# Shaping a nanobody interface on a bacterial Aha1-like domain

A site that mixes hydrophobic strands with polar and acidic loops poses a double problem: a binder must cover nonpolar side chains while finding partners for the polar groups it shields from water. Here the site belonged to an Activator of Hsp90 ATPase homologue 1/2-like C-terminal domain-containing protein from Bacilli, and the binder was a 119-residue nanobody. All structures and binding effects described were inferred by computation, not observed experimentally.

Target sequence: MSSSIWINAEAEKVWQAMTEGPSLSQWYAPGSTWDIPKLAAGEKMTFTLMPNVHNQLSEPLPMQLTIQQVKKHEIFSFYLEVPETVIAMTLAEQHNGTTVSFNMQGYDASLANLKALLEDKDIPYPS

Starting nanobody: QVQLQESGGGLVQPGGSLRLSCAASGFTFSDYWMSWVRQAPGEGREWVSSITPRGLQKYYADSVKGRFTIARDNVKNTLYLLMDSLKSDDTAVYYCARQEGLAGPTASWGQGTQVTVSS

A model of the two together, with the target as the first chain:
């Protein structure tokens, strides 16, 4: 099962929001940070989950991820453990906008935030 | 339906050891991050440790690093917390929790098991 949303924005704007750390920090898990030193297959990046009202953290939790695929306007994917546990985001141009899909369930709130961000609206799930 | 049942708590002296277990059913255990969370009397819930679905990465709160070990057995659908060098500050109810996605909220909880560290 996958999570998917259509966004009234061109693919380049969506791609930037998916691949730039400061943009990811606004929608994926708001407040949590992404450090992406090099956007390329095989490179490492760090996602730092910050304490929020939904988790029980009392301190930041850094997690190292490995980038699997980077194909501009097509796919950005990464994994934490092994390539078989990949998290993949894909883009498709549709109806003068862009559809973003995750390869698994559980990302509906994050995708709703992304849509709101790119359509200049308040994000519905700020925490 | 998701079921998580903790066991192994008890009364121990400072410096003692305990092994907590959490039996999981009603979902594909090996697909999920699992966590231990504790709640001391009169306090909010505090994250203790998490383990990735395949068990290759393990994370610990600073307060328990070097003393606690999280583990999982994906054949038996069981999560563990090995607690060594226990301190009075470790006294709490310990909960097993299933985590949604990389950064998702804790979606399912067990009923908890009491750990009491008392001299």
């Amino acid at each position: 099962m996958s999570s998917s949303i259509w966004i009234n924005a061109e693919a380049e704007k969506v791609w930037q929001a998916m691949t730039e750390g400061p943009s990811l920090s606004q929608w994926y898990a708001p407040g949590s940070t992404w450090d992406i030193p090099k956007l390329a297959a095989g490179e490492k990046m760090t996602f730092t989950l910050m304490p929020n009202v939904h988790n029980q953290l009392s301190e930041p939790l850094p997690m190292q991820l490995t980038i699997q695929q980077v194909k501009k306007h097509e796919i950005f994917s990464f994994y934490l453990e092994v390539p078989e546990t990949v998290i993949a985001m894909t883009l498709a141009e549709q109806h003068n906008g862009t559809t973003v899909s995750f390869n698994m369930q559980g990302y509906d709130a994050s995708l709703a935030n992304l849509k709101a961000l790119l359509e200049d609206k308040d994000i519905p799930y700020p925490s | 339906q998701v079921q998580l049942q903790e066991s192994g708590g008890g009364l121990v002296q400072p410096g003692g050891s305990l092994r907590l277990s959490c039996a999981a059913s009603g979902f594909t255990f090996s697909d999920y991050w699992m966590s231990w969370v504790r709640q001391a009397p009169g306090e909010g819930r505090e994250w203790v440790s998490s383990i990735t679905p395949r068990g290759l990465q393990k994370y610990y709160a600073d307060s328990v690093k070097g003393r606690f070990t999280i583990a999982r057995d994906n054949v038996k659908n069981t999560l563990y917390l090995l607690m060594d060098s226990l301190k009075s500050d470790d006294t709490a109810v310990y909960y097993c929790a299933r985590q949604e996605g990389l950064a998702g909220p804790t979606a399912s909880w067990g009923q908890g098991t009491q750990v009491t560290v008392s001299s």

Numbering is sequential along each chain and follows no antibody scheme. Residues belong to the nanobody unless assigned to the target. Each mutant was built on, and compared with, the best design so far.

## CDR3 and the hydrophobic strands

Glu100→His/Ala103→Gly/Gly104→Ile was predicted to make the nanobody bind better, and was carried forward. Within CDR3, His100 met target Gln105 and Gly106, and Ile104 met target Tyr107, where their predecessors had no lasting contact. Gly103 largely gave up alanine's packing against target Phe47, while the Leu102 backbone gained hydrogen bonds to target Tyr28 and Tyr107. The loop's broader engagement probably helped, although no mutation was isolated.

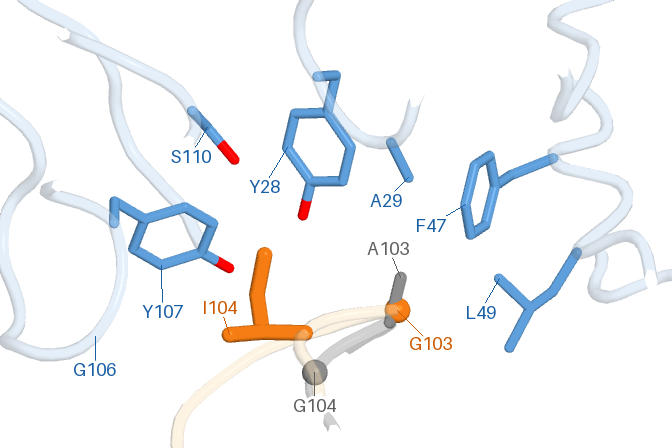
Ala103→Gly and Gly104→Ile near target Tyr28, Phe47 and Tyr107, with old side chains gray, new ones orange and target residues blue. Throughout, dashed lines are the polar contacts of just the one model drawn; the text follows the consensus of the predictions, so the two can differ.

Trp33→Ile/Leu102→Tyr/Pro105→Ser was a predicted winner for binding and became the best design so far. Tyr102 lost leucine's backbone hydrogen bonds but kept its pocket of target Phe47, Met63, Leu65 and Ile87, and also reached target Phe78, Tyr79 and Leu80. Its hydroxyl bonded to the backbone of target Phe78 and Thr85, suggesting that the pocket suited a ring with a polar tip. Ile33 in CDR1 kept target Leu80 but lost target Met63, and Ser105 only grazed target His54, where proline had rested.

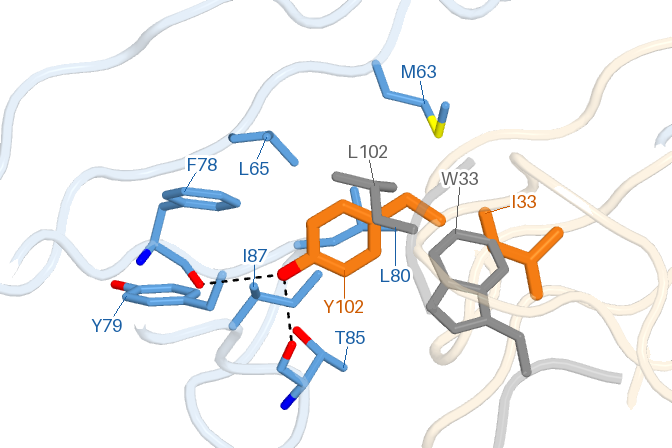
Leu102→Tyr and Trp33→Ile beside target Met63, Phe78, Leu80 and Thr85.

## CDR2 and the neighboring loops

The Asp31→Lys/Ser50→Tyr/Gly55→His mutant was modeled as binding far more weakly. The larger side chains made firmer contacts: Lys31 with target Glu84, Tyr50 with target Leu57 and Leu61, and His55 with target Glu81. However, Trp47 lost target Leu61, and the Leu56 backbone lost its hydrogen bond to target Glu81. The added bulk may have displaced well-seated neighbors.

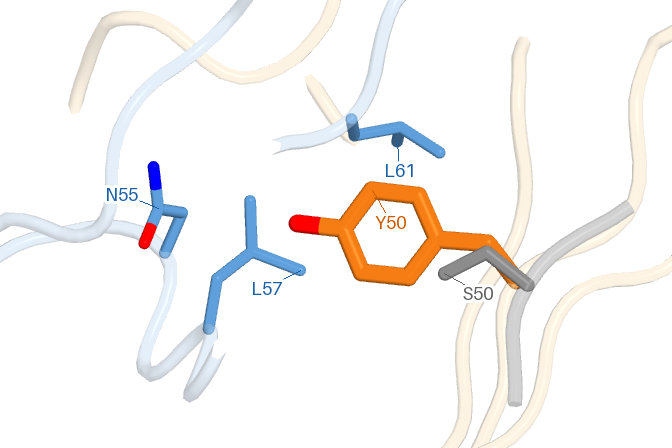
Ser50→Tyr beside target Asn55, Leu57 and Leu61.

For Lys58→Thr/Ala107→Ser, the computed binding outlook was about neutral, and the pair was not kept. Neither position held a steady target contact before or after, consistent with the small effect, although Thr52 lost contact with target Leu80.

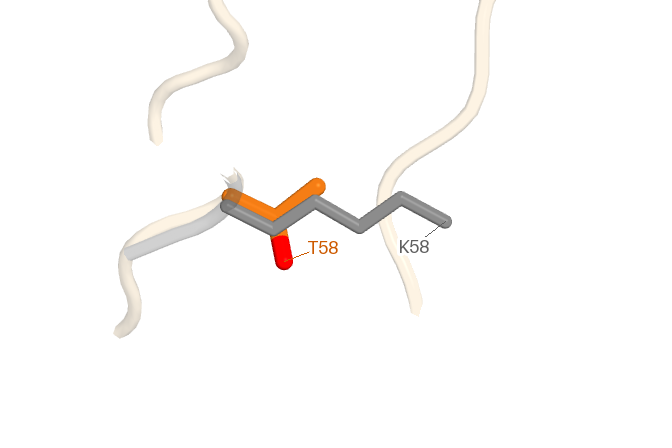
Lys58→Thr, with no target residue close enough to be drawn.

The predicted affinity of Leu56→Phe/Gly103→Arg came out far behind. Phe56 still lay against target Glu81 but lost the backbone hydrogen bond to it. Arg103 merely brushed its surroundings, including target Ala29, Leu49 and His54, and Tyr102 lost its bond to target Phe78. A long, charged side chain without an acidic partner may have unsettled the loop.

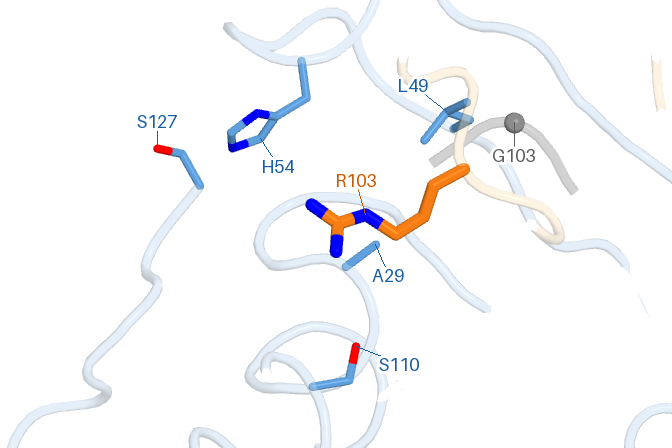
Gly103→Arg among target Ala29, Leu49, His54 and Ser110.

## The pocket and the target's His54–Met63 stretch

Modeling suggested that, upon Tyr102→Leu/Thr106→Ser, the nanobody lost affinity. Leu102 remained in the pocket but fell short of target Phe78, Tyr79 and Leu80, and had no hydroxyl to offer the backbone there. Ser106 lost threonine's main-chain hydrogen bond with target His54. Either loss could have contributed.

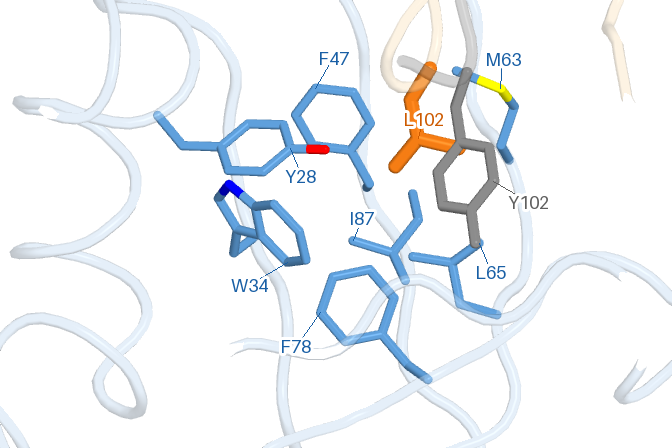
Tyr102→Leu among target Phe47, Met63, Leu65, Phe78 and Ile87.

Gly103→Leu/Ser105→Met/Thr106→Val was predicted to make binding far worse. Previously, Gly103 and Ser105 had skimmed the surface around target Asn55, and Thr106 had bonded to target His54. The mutant could not be placed reliably on the target, so crowding by the larger side chains remained a conjecture.

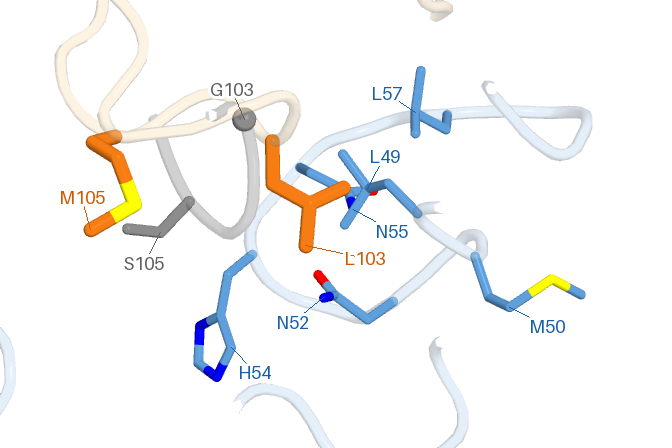
Gly103→Leu and Ser105→Met, laid onto the earlier design's pose, near target Leu49, His54 and Asn55.

Thr106→Ile/Ala107→Ser counted as roughly neutral for predicted binding and was not adopted. Ile106 kept the main-chain bond with target His54 and added packing against target Asn55 and Gln56, while Ser107 stayed uninvolved. Gly103 gained a backbone bond to target Asn55, but Ile104 lost target Phe47 and Leu49, so gains and losses may have canceled.

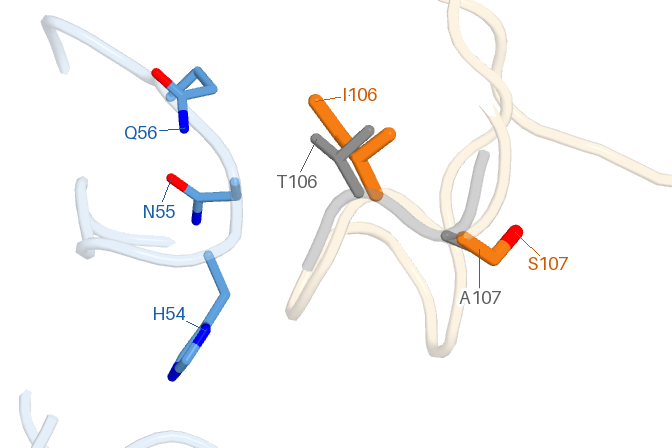
Thr106→Ile and Ala107→Ser near target His54, Asn55 and Gln56.

Against the best design so far, the Arg54→Lys/Tyr59→Phe mutant was expected to bind more weakly. Lys54 reproduced arginine's contacts with target Glu81 and Val82. Phe59 lay against target Leu61 and Met63 but could not form tyrosine's hydrogen bond to the backbone of target Pro62. The missing hydroxyl was the likelier cause, though it was not tested alone.

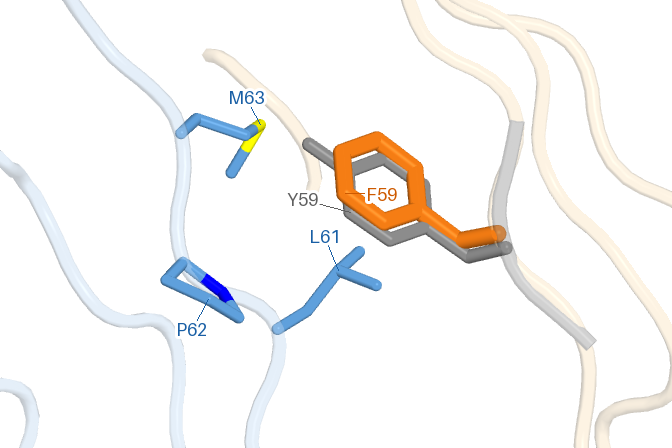
Tyr59→Phe beside target Leu61, Pro62 and Met63.

The computed binding outlook for Gln99→Leu/Thr106→Ile was positive, and this mutant became the best design so far. Ile106 again added packing against target Asn55 and Gln56, and Gly103 again bonded to target Asn55. Ile33 reached target Met63 and Tyr102 bonded to the backbone of target Leu80, although Trp47 lost its main-chain bond with target Gln56. Position 99 had no steady contact in either form. Since Ile106 had been neutral alongside Ser107, Leu99 may have contributed indirectly through loop shape.

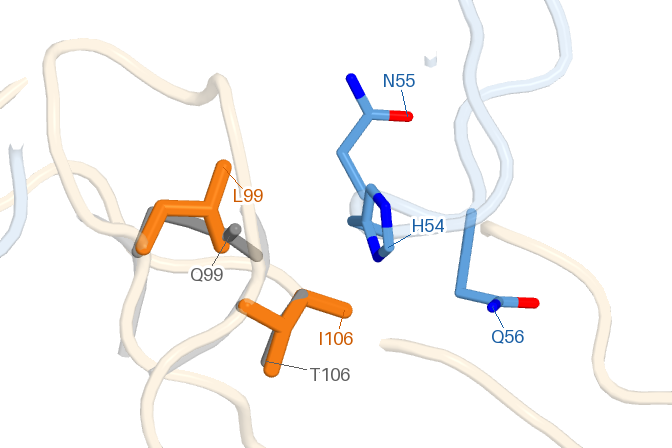
Thr106→Ile and Gln99→Leu, shown with target His54, Asn55 and Gln56.

## The CDR3 tip and its flanks

The modeled affinity of Asp31→Tyr/Tyr59→Phe/Gly103→Trp fell far behind. Tyr31 preserved contact with target Glu84, while Phe59 again lacked the bond to target Pro62. Trp103 exchanged glycine's bond to target Asn55 for packing against target Phe47, Leu65, Phe78 and their neighbors, the pocket used by Tyr102. Competition for that space may have distorted CDR3, as His100 and Gly101 also lost hydrogen bonds.

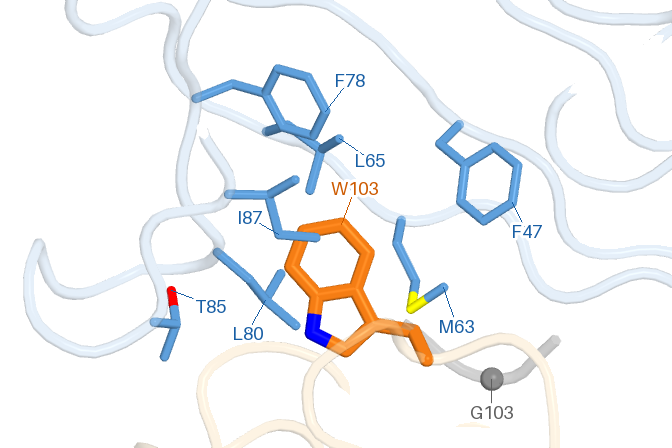
Gly103→Trp among target Phe47, Leu65, Phe78, Leu80 and Ile87.

Modeling indicated that His100→Tyr/Tyr102→Phe/Ser105→Gly cost the nanobody affinity. Phe102 retained the ring's packing but lost the hydrogen bonds to the backbone of target Phe78, Leu80 and Thr85. Tyr100 lost histidine's bond to target Gly106 and its contact with target Tyr107, while position 105 stayed marginal. Aromatic packing apparently could not replace the polar contacts.

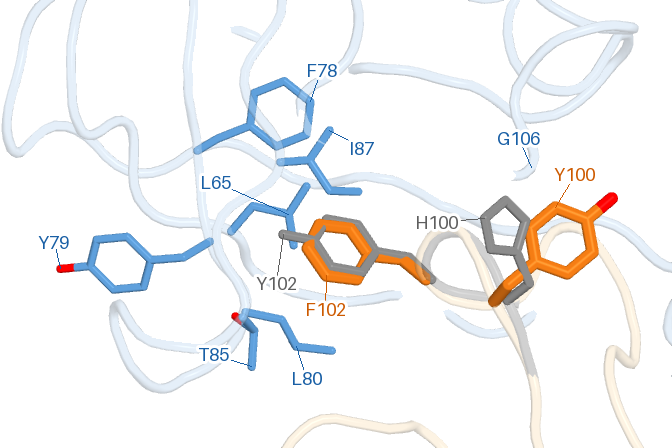
Tyr102→Phe and His100→Tyr near target Phe78, Leu80, Thr85 and Gly106.

Asp31→Arg/Arg54→Lys/Ile104→Trp was predicted to make the nanobody bind far worse. Arg31 added a bond to the backbone of target Glu84, and Lys54 kept the earlier contacts. Trp104 stayed on target Ala29 but shifted from target Tyr28 to target Pro30. The large ring may have fitted poorly, but these modest changes did not explain the size of the loss.

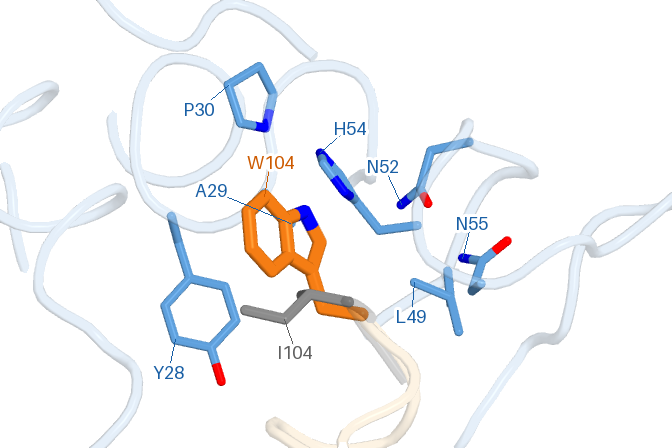
Ile104→Trp near target Tyr28, Ala29, Pro30 and Asn52.

Ile33→Met/His100→Leu was a losing pair for predicted binding. Met33 kept target Met63 but released target Leu80. Leu100, whose side chain cannot hydrogen-bond, lost histidine's hold on target Gly106 and Tyr107. Tyr102 and Gly103 also lost bonds to target Leu80 and Asn55, respectively, suggesting that the disturbance spread along CDR3.

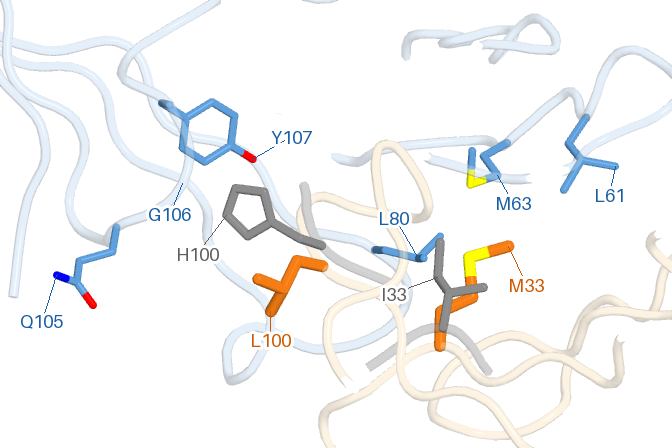
His100→Leu and Ile33→Met near target Met63, Leu80, Gly106 and Tyr107.

Compared with the best design so far, Tyr59→Phe/Tyr102→Leu/Ile104→Asp was computed to bind more weakly. Replacing the tyrosines removed their hydrogen bonds to the target backbone. Asp104 kept the main-chain bond to target Asn52 but lost isoleucine's packing against target Tyr28 and Ala29, a patch probably ill suited to a carboxylate.

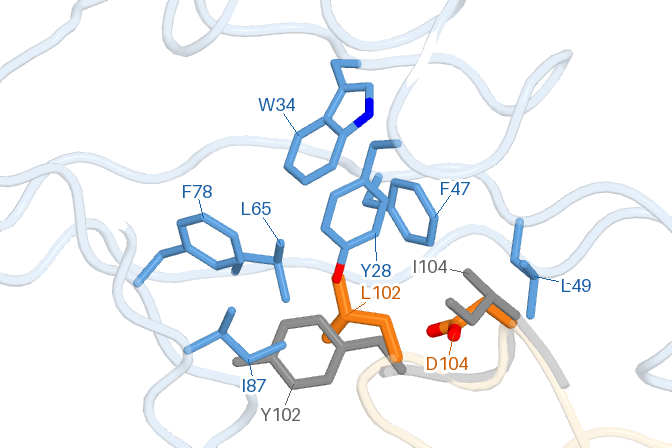
Tyr102→Leu and Ile104→Asp near target Tyr28, Phe47, Leu65 and Ile87.

## CDR2 and the acidic rim

For Gly55→Ser/Tyr59→Pro/Gly101→Ala, the predicted binding outlook was strongly negative. Ser55, like glycine, only grazed target Glu81. Pro59 kept target Leu61 but lost the bond to target Pro62, and Ala101 traded a backbone bond to target Tyr28 for contact with target Tyr107. The salt bridge from Lys65 to target Glu59 also disappeared. Introducing proline and removing glycine both restrict the backbone, which may have strained the fit.

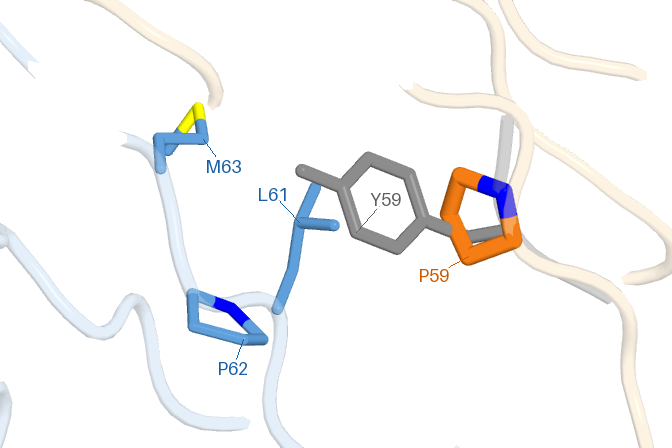
Tyr59→Pro beside target Leu61, Pro62 and Met63.

The computed affinity of Asp31→Arg/Pro53→Tyr/Ile104→Met came out far behind. Tyr53 and Met104 kept their predecessors' contacts and added target Glu81 and Tyr107, respectively. However, Arg31 scarcely reached target Glu84, Ile33 lost target Met63 and Leu80, and the Lys65 salt bridge broke. Replacing the compact proline may have shifted the adjoining loops.

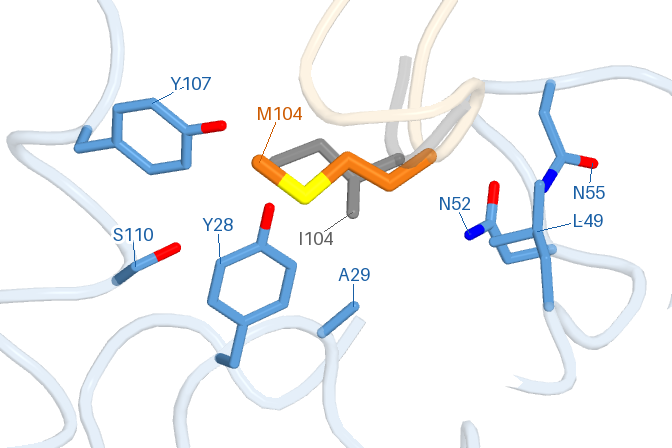
Ile104→Met near target Tyr28, Ala29, Asn52 and Tyr107.

## The interface as a whole

The best design overall was the Gln99→Leu/Thr106→Ile mutant, which also carried Trp33→Ile/Glu100→His/Leu102→Tyr/Ala103→Gly/Gly104→Ile/Pro105→Ser. It was predicted to bind far better than the starting nanobody, with a confidently modeled interface.

Final nanobody: QVQLQESGGGLVQPGGSLRLSCAASGFTFSDYIMSWVRQAPGEGREWVSSITPRGLQKYYADSVKGRFTIARDNVKNTLYLLMDSLKSDDTAVYYCARLHGYGISIASWGQGTQVTVSS

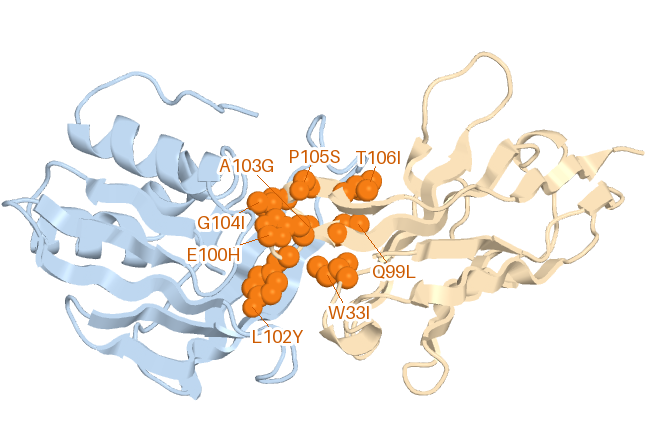
The final complex, with the target pale blue, the nanobody pale orange and side chains that differ from the start as orange spheres.

Because mutations came in groups, preferences at single positions remained inferences. The predictions favored side chains that combined packing with hydrogen bonds to the target backbone: Tyr102 in the hydrophobic pocket, Tyr59 beside target Leu61 and Pro62, and His100 at target Gly106. Around these, they favored medium-sized hydrophobic residues, with Ile33 and Pro53 on target Leu80, Ile104 on target Tyr28 and Ala29, and Ile106, accompanied by Leu99, on target Asn55 and Gln56. Framework Trp47 and the CDR2 hydrogen bonds to target Glu81 supported the interface from the start.

The predictions disfavored mutants that removed the tyrosine hydroxyls, replaced His100, put a bulky residue in place of Gly103, or enlarged or stiffened CDR2 residues facing the target. Added contacts often failed to compensate when established hydrogen bonds were lost.